The target is a DUF2332 domain-containing protein from Bacillales, possibly a single domain of it.

Target sequence: MLQTKLVQTNEVRRCAYLYPSFCYIFNKVKKPLALIEIGTSSGLQLFWDQYSYSYGTDEMYGNINSNVHVTSEIRGENVPHFLKESPSVVERIGLDLHVNDLHNEEDYLWLRALIWPEHKERLEMFDQAASLVKNESVQFIEGDGVELLSSIIEQISEEAVICIFHTHVANQIPEQVKHKLEKQIQEIGAKRDVFHLYNNMWDRDLHIDYYINGNEYRETVGETEGHGKWFSWKIGNETPI

Starting minibinder: NSEDEAEAEELRRLLRVTYRYIMRTIADVAENGTEETAEADAAMLQFLLDVYARIYNYYIRLLQ

Computed backbone of the complex, before any changes:
């Protein structure tokens, strides 16, 4: 019954903590990533690898030639290990009850209306990201993303590592649906490597739950601010696989 | 000036789209609403009205 048009999942600045999280994932598995976003709306977060990033210094990360530049503050003593090269992404699949088409004027204006008009920086970032992404290849699937997940996984090459992610979506779904999602990811993990990157599901923190060679791992990455203005980083890169 | 007029026109477009969603929602609730959906329907309508009001208040301040 929840209306997907009211869910604001196109906060591009959230990519500020997605980028280092996917760098962490890529460093663990050293394989191309297949991205599946739940609650994708118009898919702007699926393109985290196409943006540039900085975190309070002159250092730039990601696609440094991008017209889209995402800034954020990393709080605390720890910093992510940023890769010299961006992770390789070979699939982009966006799941939503209603997908917003960036080519459709009504859909575009609606997404802008959800961004408060005094938030000029957010509006500009949204417009710049939309311009970059609107002509790119993404597989959008309208429907119950949790119900569709197993069939989607069957279509993804074994050469890629499955990364299922969502930001500020899980707090809007019923508890039984959260448990069903976790069970489905566990079942996938029994058969192949899979990562689940999420926040605001059982608590407010960003988590990476994953399965490698059938073994379950759970890591708490840190706190995330709702619009991606800051985050904390608590995991290290010193632990070998 | 021309920047303020361009911004005002954009805000009017946003208000028109939001208004269409409000009216669409009212019609949907009138046609398909039940006692079981009533609380969720009211919350969605209130959210849309809040979005409209925030855009409208900003628009009015811009015209000053």
């Amino acid at each position: 019954m929840l209306q997907t048009k009211l869910v604001q999942t196109n906060e591009v600045r959230r990519c500020a903590y997605l980028y280092p999280s996917f760098c962490y994932i890529f460093n663990k598995v050293k394989k191309p990533l297949a991205l599946i976003e739940i609650g994708t709306s118009s898919g702007l977060q699926l393109f985290w690898d196409q943006y540039s990033y900085s975190y309070g210094t002159d250092e730039m990360y990601g696609n440094i030639n991008s017209n889209v530049h995402v800034t954020s503050e990393i709080r605390g003593e720890n910093v992510p290990h940023f890769l010299k090269e961006s992770p390789s992404v070979v699939e982009r699949i966006g799941l939503d009850l209603h997908v917003n088409d960036l080519h459709n004027e009504e859909d575009y204006l609606w997404l802008r209306a959800l961004i408060w008009p005094e938030h000029k920086e957010r509006l500009e970032m949204f417009d710049q990201a939309a311009s970059l992404v609107k002509n790119e290849s993404v597989q959008f699937i309208e429907g119950d993303g949790v119900e569709l997940l197993s069939s989607i996984i069957e279509q993804i090459s074994e050469e890629a590592v499955i990364c299922i992610f969502h930001t500020h979506v899980a707090n809007q779904i019923p508890e039984q649906v959260k448990h069903k999602l976790e069970k489905q990811i566990q079942e996938i993990g029994a058969k192949r490597d899979v990562f689940h990157l999420y926040n605001n599901m059982w608590d407010r923190d960003l988590h990476i739950d994953y399965y490698i060679n059938g073994n379950e791992y759970r890591e708490t990455v840190g706190e995330t601010e709702g619009h991606g203005k800051w985050f904390s980083w608590k995991i290290g890169n010193e632990t070998p696989i | 000036n021309s920047e303020d007029e361009a911004e005002a026109e954009e805000l009017r477009r946003l208000l028109r789209v939001t208004y269409r969603y409000i009216m669409r929602t009212i019609a949907d609730v009138a046609e398909n609403g039940t006692e079981e959906t009533a609380e969720a329907d009211a919350a969605m309508l209130q959210f849309l009205l809040d979005v409209y009001a925030r855009i409208y208040n900003y628009y009015i301040r811009l015209l000053q």

All structures and binding outcomes here are computed from models of the complex, not measured.

## Step 1: Position 7

What does Glu7→Lys do in the binder's first helix?

Predicted binding is reduced. In the parent, the best design so far, Glu7 forms a salt bridge with the target's Lys120. The variant cannot be placed confidently, but swapping that attraction for two neighbouring positive charges is a likely cause.

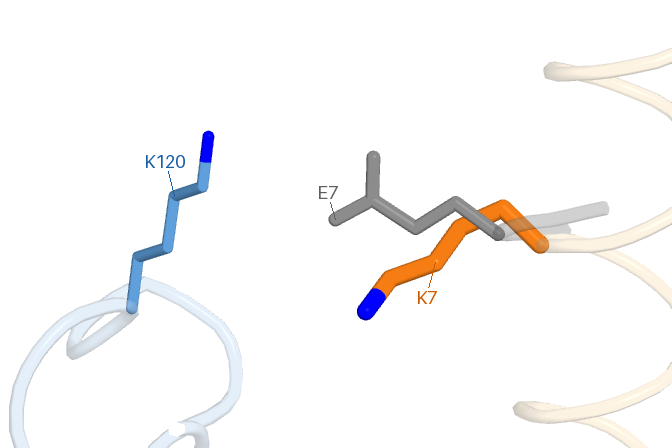
Glu7→Lys beside Lys120, with the old side chain in gray, the new one in orange and the target's residues in blue. The close-ups each come from a single predicted structure, whose polar contacts are dashed; the text counts only contacts that most of the models share.

## Step 2: Position 17

How does Val17→Ile fare in the same helix?

It reduces predicted binding. Val17 rests against the target's Leu109 and Trp110. Isoleucine is also hydrophobic but has an extra carbon, which may crowd this spot, although the variant's position is too uncertain to show a clash.

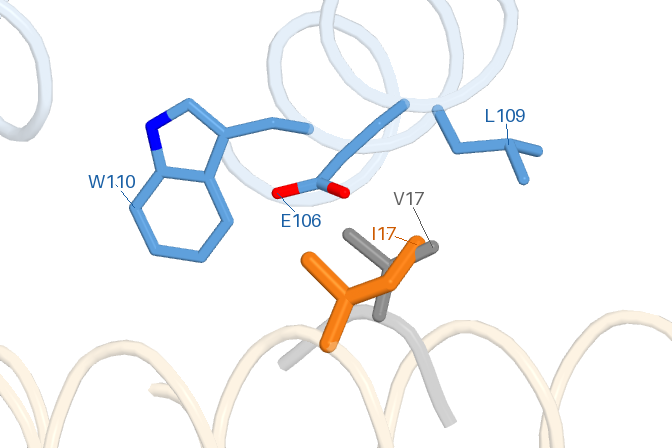
Val17→Ile with the target's Glu106, Leu109 and Trp110.

## Step 3: Position 58

What follows from Tyr58→Glu in the second helix?

Predicted binding falls. Tyr58 lies against the target's Pro117 and Glu118 and hydrogen-bonds to Lys120. No reliable model of the variant emerges. Glutamate could in principle pair with the lysine, but it gives up the ring and may be repelled by Glu118.

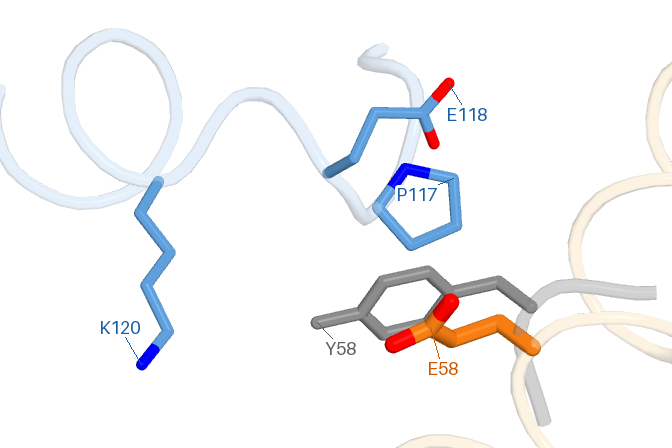
Tyr58→Glu with the target's Pro117, Glu118 and Lys120.

## Step 4: Position 17

What is the effect of Val17→Ala?

Predicted binding is sharply reduced, and the binder's placement becomes uncertain. Alanine probably leaves a gap where valine meets the target's Leu109 and Trp110. With isoleucine also unfavorable, this site seems to call for a closely matched size.

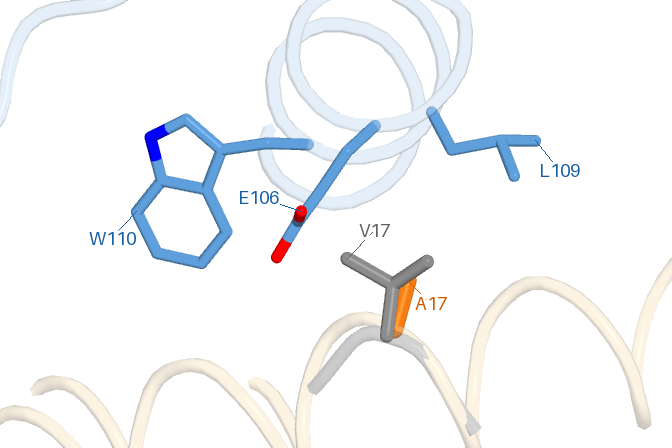
Val17→Ala with the target's Glu106, Leu109 and Trp110.

## Step 5: Position 58

How does Tyr58→His compare with the parent?

Its predicted binding is reduced, with no dependable model of the complex. Histidine keeps a ring, but a smaller, more polar one. Like glutamate, it may cover the target's Pro117 and Glu118 less well than tyrosine does.

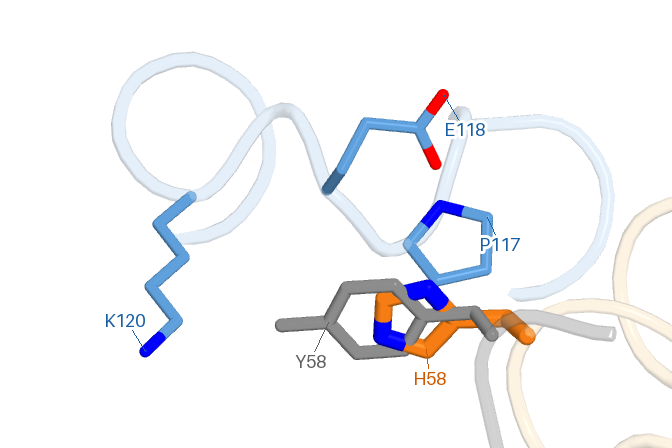
Tyr58→His with the target's Pro117, Glu118 and Lys120.

## Step 6: Position 18

What happens with Thr18→Ile in the first helix?

The mutation reduces predicted binding. Thr18 only grazes the target's Trp110 and Ala113, so a larger hydrophobic group might have added contact. The variant cannot be positioned with confidence, and the parent's contacts do not explain the loss.

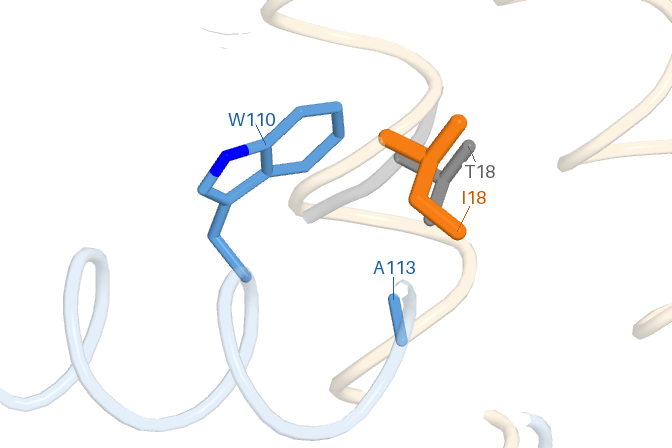
Thr18→Ile with the target's Trp110 and Ala113.

## Step 7: Position 47

What does Phe47→Met do in the second helix?

Predicted binding is reduced. Phe47 sits against the target's Leu6 and Leu114. Flexible methionine may supply less of a firm surface than the flat ring, though the variant's placement is too doubtful to confirm this.

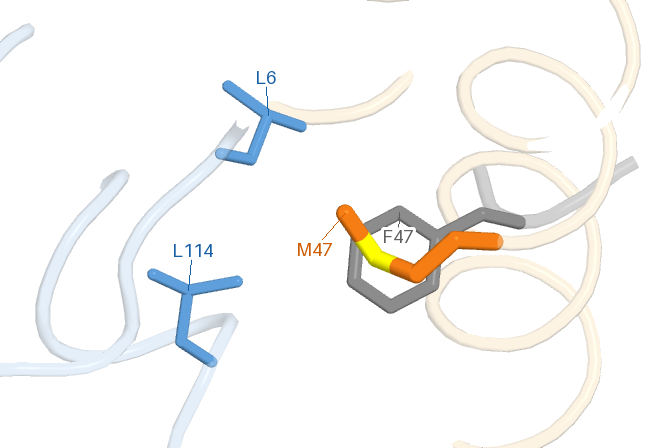
Phe47→Met with the target's Leu6 and Leu114.

## Step 8: Position 10

What comes of Glu10→Tyr in the first helix?

Predicted binding is improved, and this design becomes the parent. Glu10 forms a salt bridge with the target's Arg112. Tyr10 hydrogen-bonds to that arginine instead and also packs against both it and Leu109. The added surface apparently outweighs the loss of the charge pair and, elsewhere, of the hydrogen bond from binder Tyr58 to target Lys120.

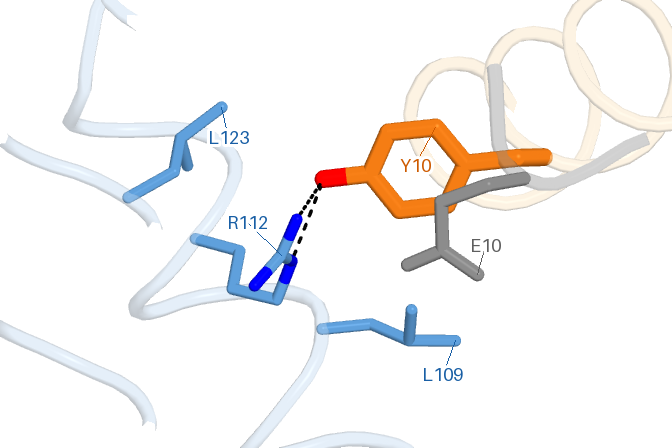
Glu10→Tyr with the target's Leu109, Arg112 and Leu123.

## Step 9: Position 47

How does the new parent respond to Phe47→Tyr?

Predicted binding is about the same, so Phe47 stays. Tyrosine still meets the target's Leu114 but lacks phenylalanine's contact with Leu6. Set beside the methionine result, this suggests that an aromatic ring matters more here than the Leu6 contact.

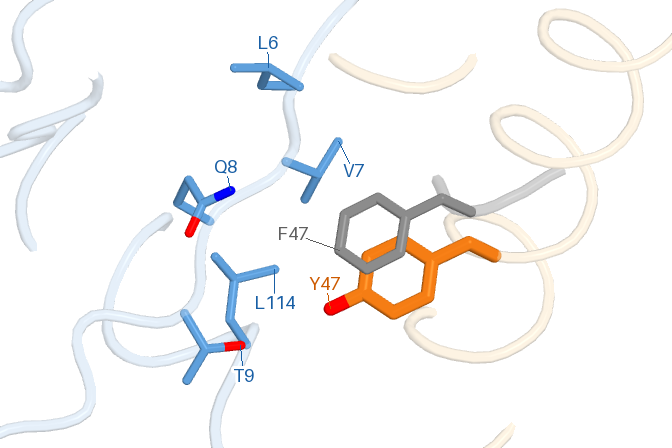
Phe47→Tyr with the target's Leu6, Val7, Gln8, Thr9 and Leu114.

## Step 10: Position 41

What does Asp41→His do in the second helix?

It leaves predicted binding essentially unchanged and is not kept. Neither side chain touches the target consistently, which may explain the indifference. Binder Met44 picks up a contact with the target's Leu2, to no evident benefit.

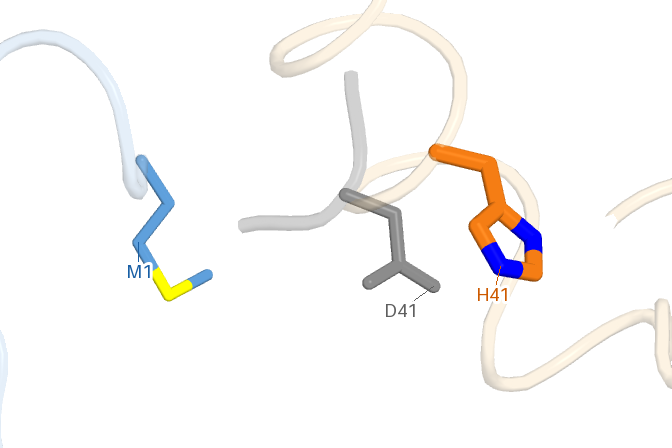
Asp41→His with the target's Met1.

## Step 11: Position 14

How does Leu14→Phe fare in the first helix?

Predicted binding drops steeply. Leu14 fits against the target's Leu109 and Ala113. The variant has no trustworthy placement, but a bulky, rigid ring plausibly cannot fit where the helices come this close.

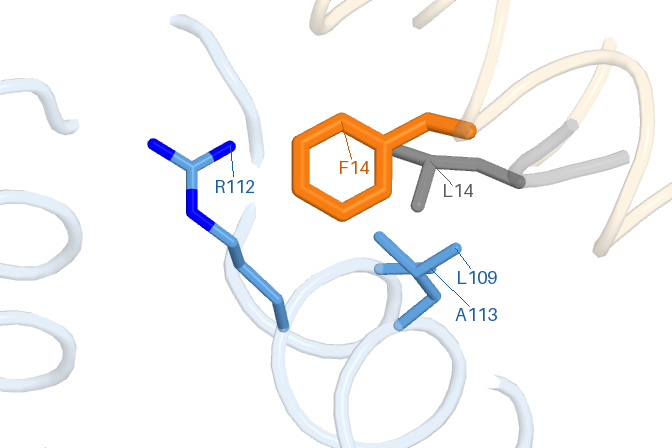
Leu14→Phe with the target's Leu109, Arg112 and Ala113.

## Step 12: Positions 7 and 21

What happens when Glu7→Arg and Tyr21→Met are combined in the first helix?

Together they reduce predicted binding. Arg7 makes no lasting contact, whereas glutamate pairs with the target's Lys120. Met21 still touches the target's Trp110 but loses the hydrogen bond that the parent's Tyr21 makes to His98. Binder Arg24 also loses its salt bridge to Glu106, and binder Tyr58 its contact with Glu118. Either mutation could be responsible, though the first echoes the charge reversal in step 1.

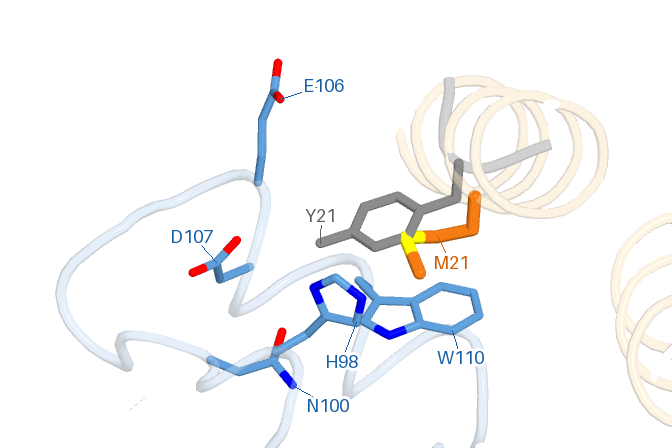
Tyr21→Met with the target's His98, Asn100, Glu106, Asp107 and Trp110.

## Step 13: Position 21

What is the result of Tyr21→Arg?

Predicted binding improves, and the mutation is carried forward. Arginine keeps the contact with the target's Trp110 and hydrogen-bonds to Asn100 in place of His98. Its long stem can lie along the tryptophan, while its positive tip probably suits a region that includes the acidic Glu106 and Asp107.

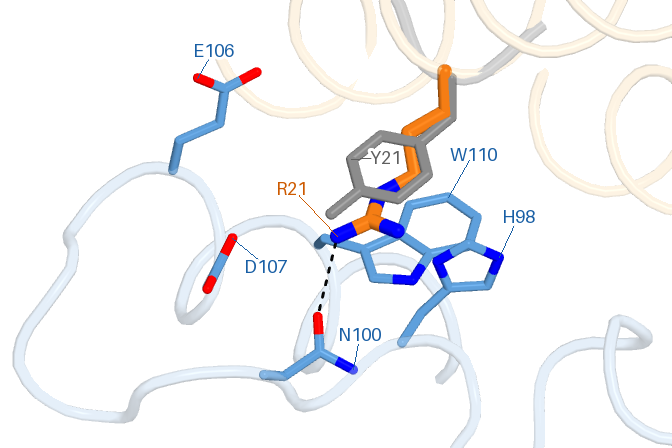
Tyr21→Arg with the target's His98, Asn100, Glu106, Asp107 and Trp110.

## Step 14: Positions 10 and 13

How do Tyr10→Gly and Arg13→Glu act together?

Predicted binding is reduced. Glycine gives up all of tyrosine's contacts with the target's Leu109 and Arg112, and it tends to weaken helices. Glu13 still touches Leu109 but loses arginine's salt bridge to Glu105. Both changes could contribute.

Elsewhere, binder Val51 gains a contact with Trp110 and binder Arg54 a hydrogen bond to the Leu114 backbone. Meanwhile, binder Leu11 parts from Pro117, and binder Met44 from Lys5 and Leu6.

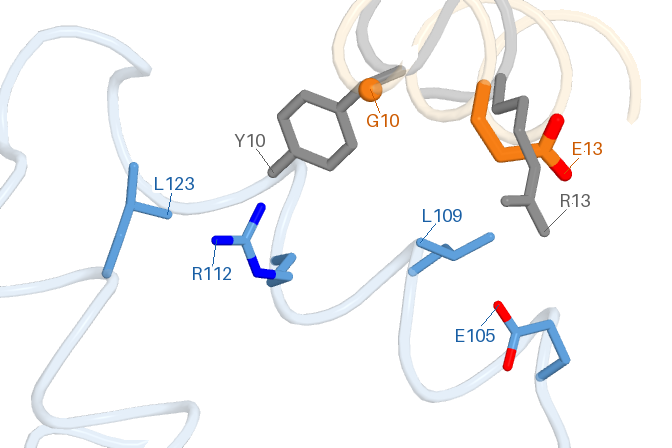
Tyr10→Gly and Arg13→Glu with the target's Glu105, Leu109, Arg112 and Leu123.

## Step 15: Position 21

What does Arg21→Leu do?

Predicted binding is greatly reduced. Leucine still lies against the target's Trp110 but cannot hydrogen-bond to Asn100, and binder Tyr10 loses contact with Leu109. Hydrophobic contact alone seems insufficient at position 21.

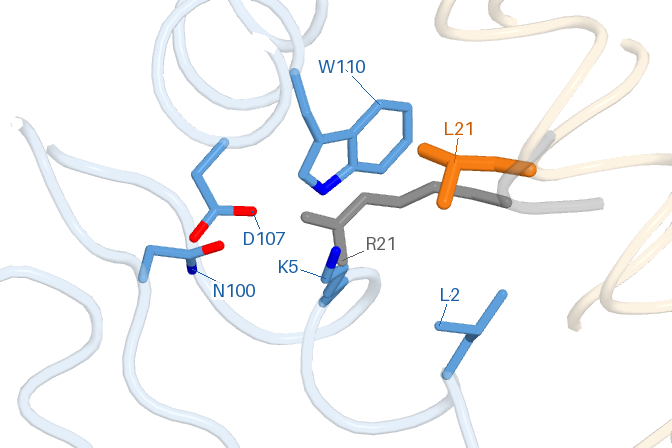
Arg21→Leu with the target's Leu2, Lys5, Asn100, Asp107 and Trp110.

## Step 16: Positions 18 and 48

What comes of pairing Thr18→Val in the first helix with Leu48→Met in the second?

The pair improves predicted binding, and both mutations enter the parent. Each position touches the target's Trp110 before and after, so the contacts do not explain the gain. Valine removes a hydroxyl without the extra bulk of the isoleucine in step 6, and methionine may adapt more closely to the ring. Neither is tested alone, so the credit cannot be divided.

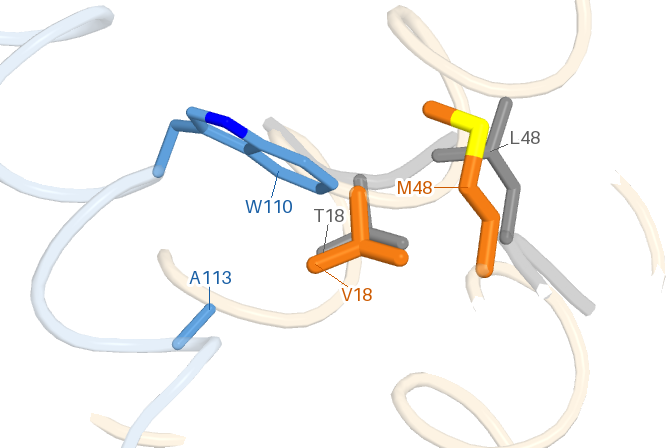
Thr18→Val and Leu48→Met with the target's Trp110 and Ala113.

## Step 17: Position 13

How does the parent respond to Arg13→Phe?

There is a large reduction in predicted binding. Arg13 forms a salt bridge with the target's Glu105 and leans on Leu109, while phenylalanine holds on to neither. Binder Tyr10 also stops packing against Arg112, and a new hydrogen bond from binder Arg54 to the Leu114 backbone does not compensate. As step 14 also suggests, a positive charge facing Glu105 appears valuable.

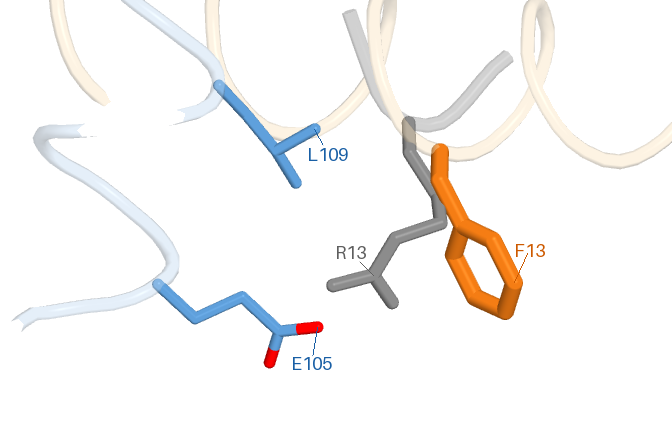
Arg13→Phe with the target's Glu105 and Leu109.

## Step 18: Positions 21 and 47

What is the combined effect of Arg21→Phe and Phe47→Ile?

Predicted binding is strongly reduced. In this parent, Arg21 touches the target's Trp110, hydrogen-bonds to Asn100 and also forms a salt bridge with Asp107. Phe21 packs against Glu106 and Trp110 but makes neither polar link. Ile47 touches the target's Val7 instead of Leu114. The effects cannot be separated, though they fit the earlier losses with a nonpolar residue at 21 and a nonaromatic one at 47.

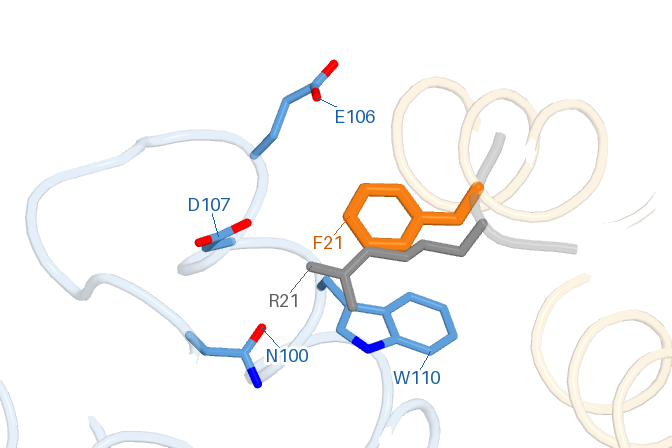
Arg21→Phe with the target's Asn100, Glu106, Asp107 and Trp110.

## What the target wants from a binder

The best design is the one from step 16, carrying Glu10→Tyr, Thr18→Val, Tyr21→Arg and Leu48→Met. Its predicted binding is much improved over the start, and its interface is modelled with confidence.

Final sequence: NSEDEAEAEYLRRLLRVVYRRIMRTIADVAENGTEETAEADAAMLQFMLDVYARIYNYYIRLLQ

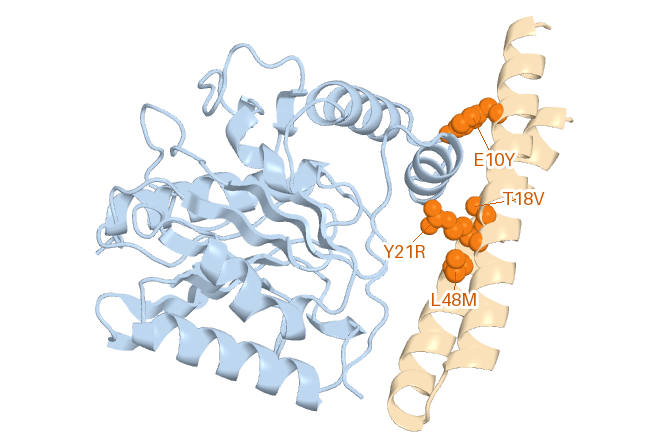
The whole final complex, with the target in pale blue, the binder in pale orange and the side chains that differ from the start as orange spheres.

The predictions favor a closely fitted hydrophobic center over the target's Leu109, Trp110 and Ala113. Binder Leu14 and Val17 seem to need their present sizes, while Val18 and Met48 are favored as a pair against Trp110. Val51 and Ile55 cover Ala113, though neither is varied. Further out, aromatic rings are preferred: phenylalanine or tyrosine at 47 against Leu114, Tyr58 against Pro117 and Glu118, and Tyr10 against Leu109 and Arg112.

Around this center, the models favor complementary charges. Binder Glu7 pairs with the target's Lys120, Arg13 with Glu105, and the untested Arg20 and Arg24 with Glu106. Arg21 combines packing on Trp110 with polar links to Asn100 and Asp107.

The changes to avoid, according to the predictions, are a positive charge at 7, nonpolar replacements for the arginines at 13 and 21, phenylalanine at 14, isoleucine at 17 or 18, alanine at 17, and giving up the six-membered ring at 47 or 58.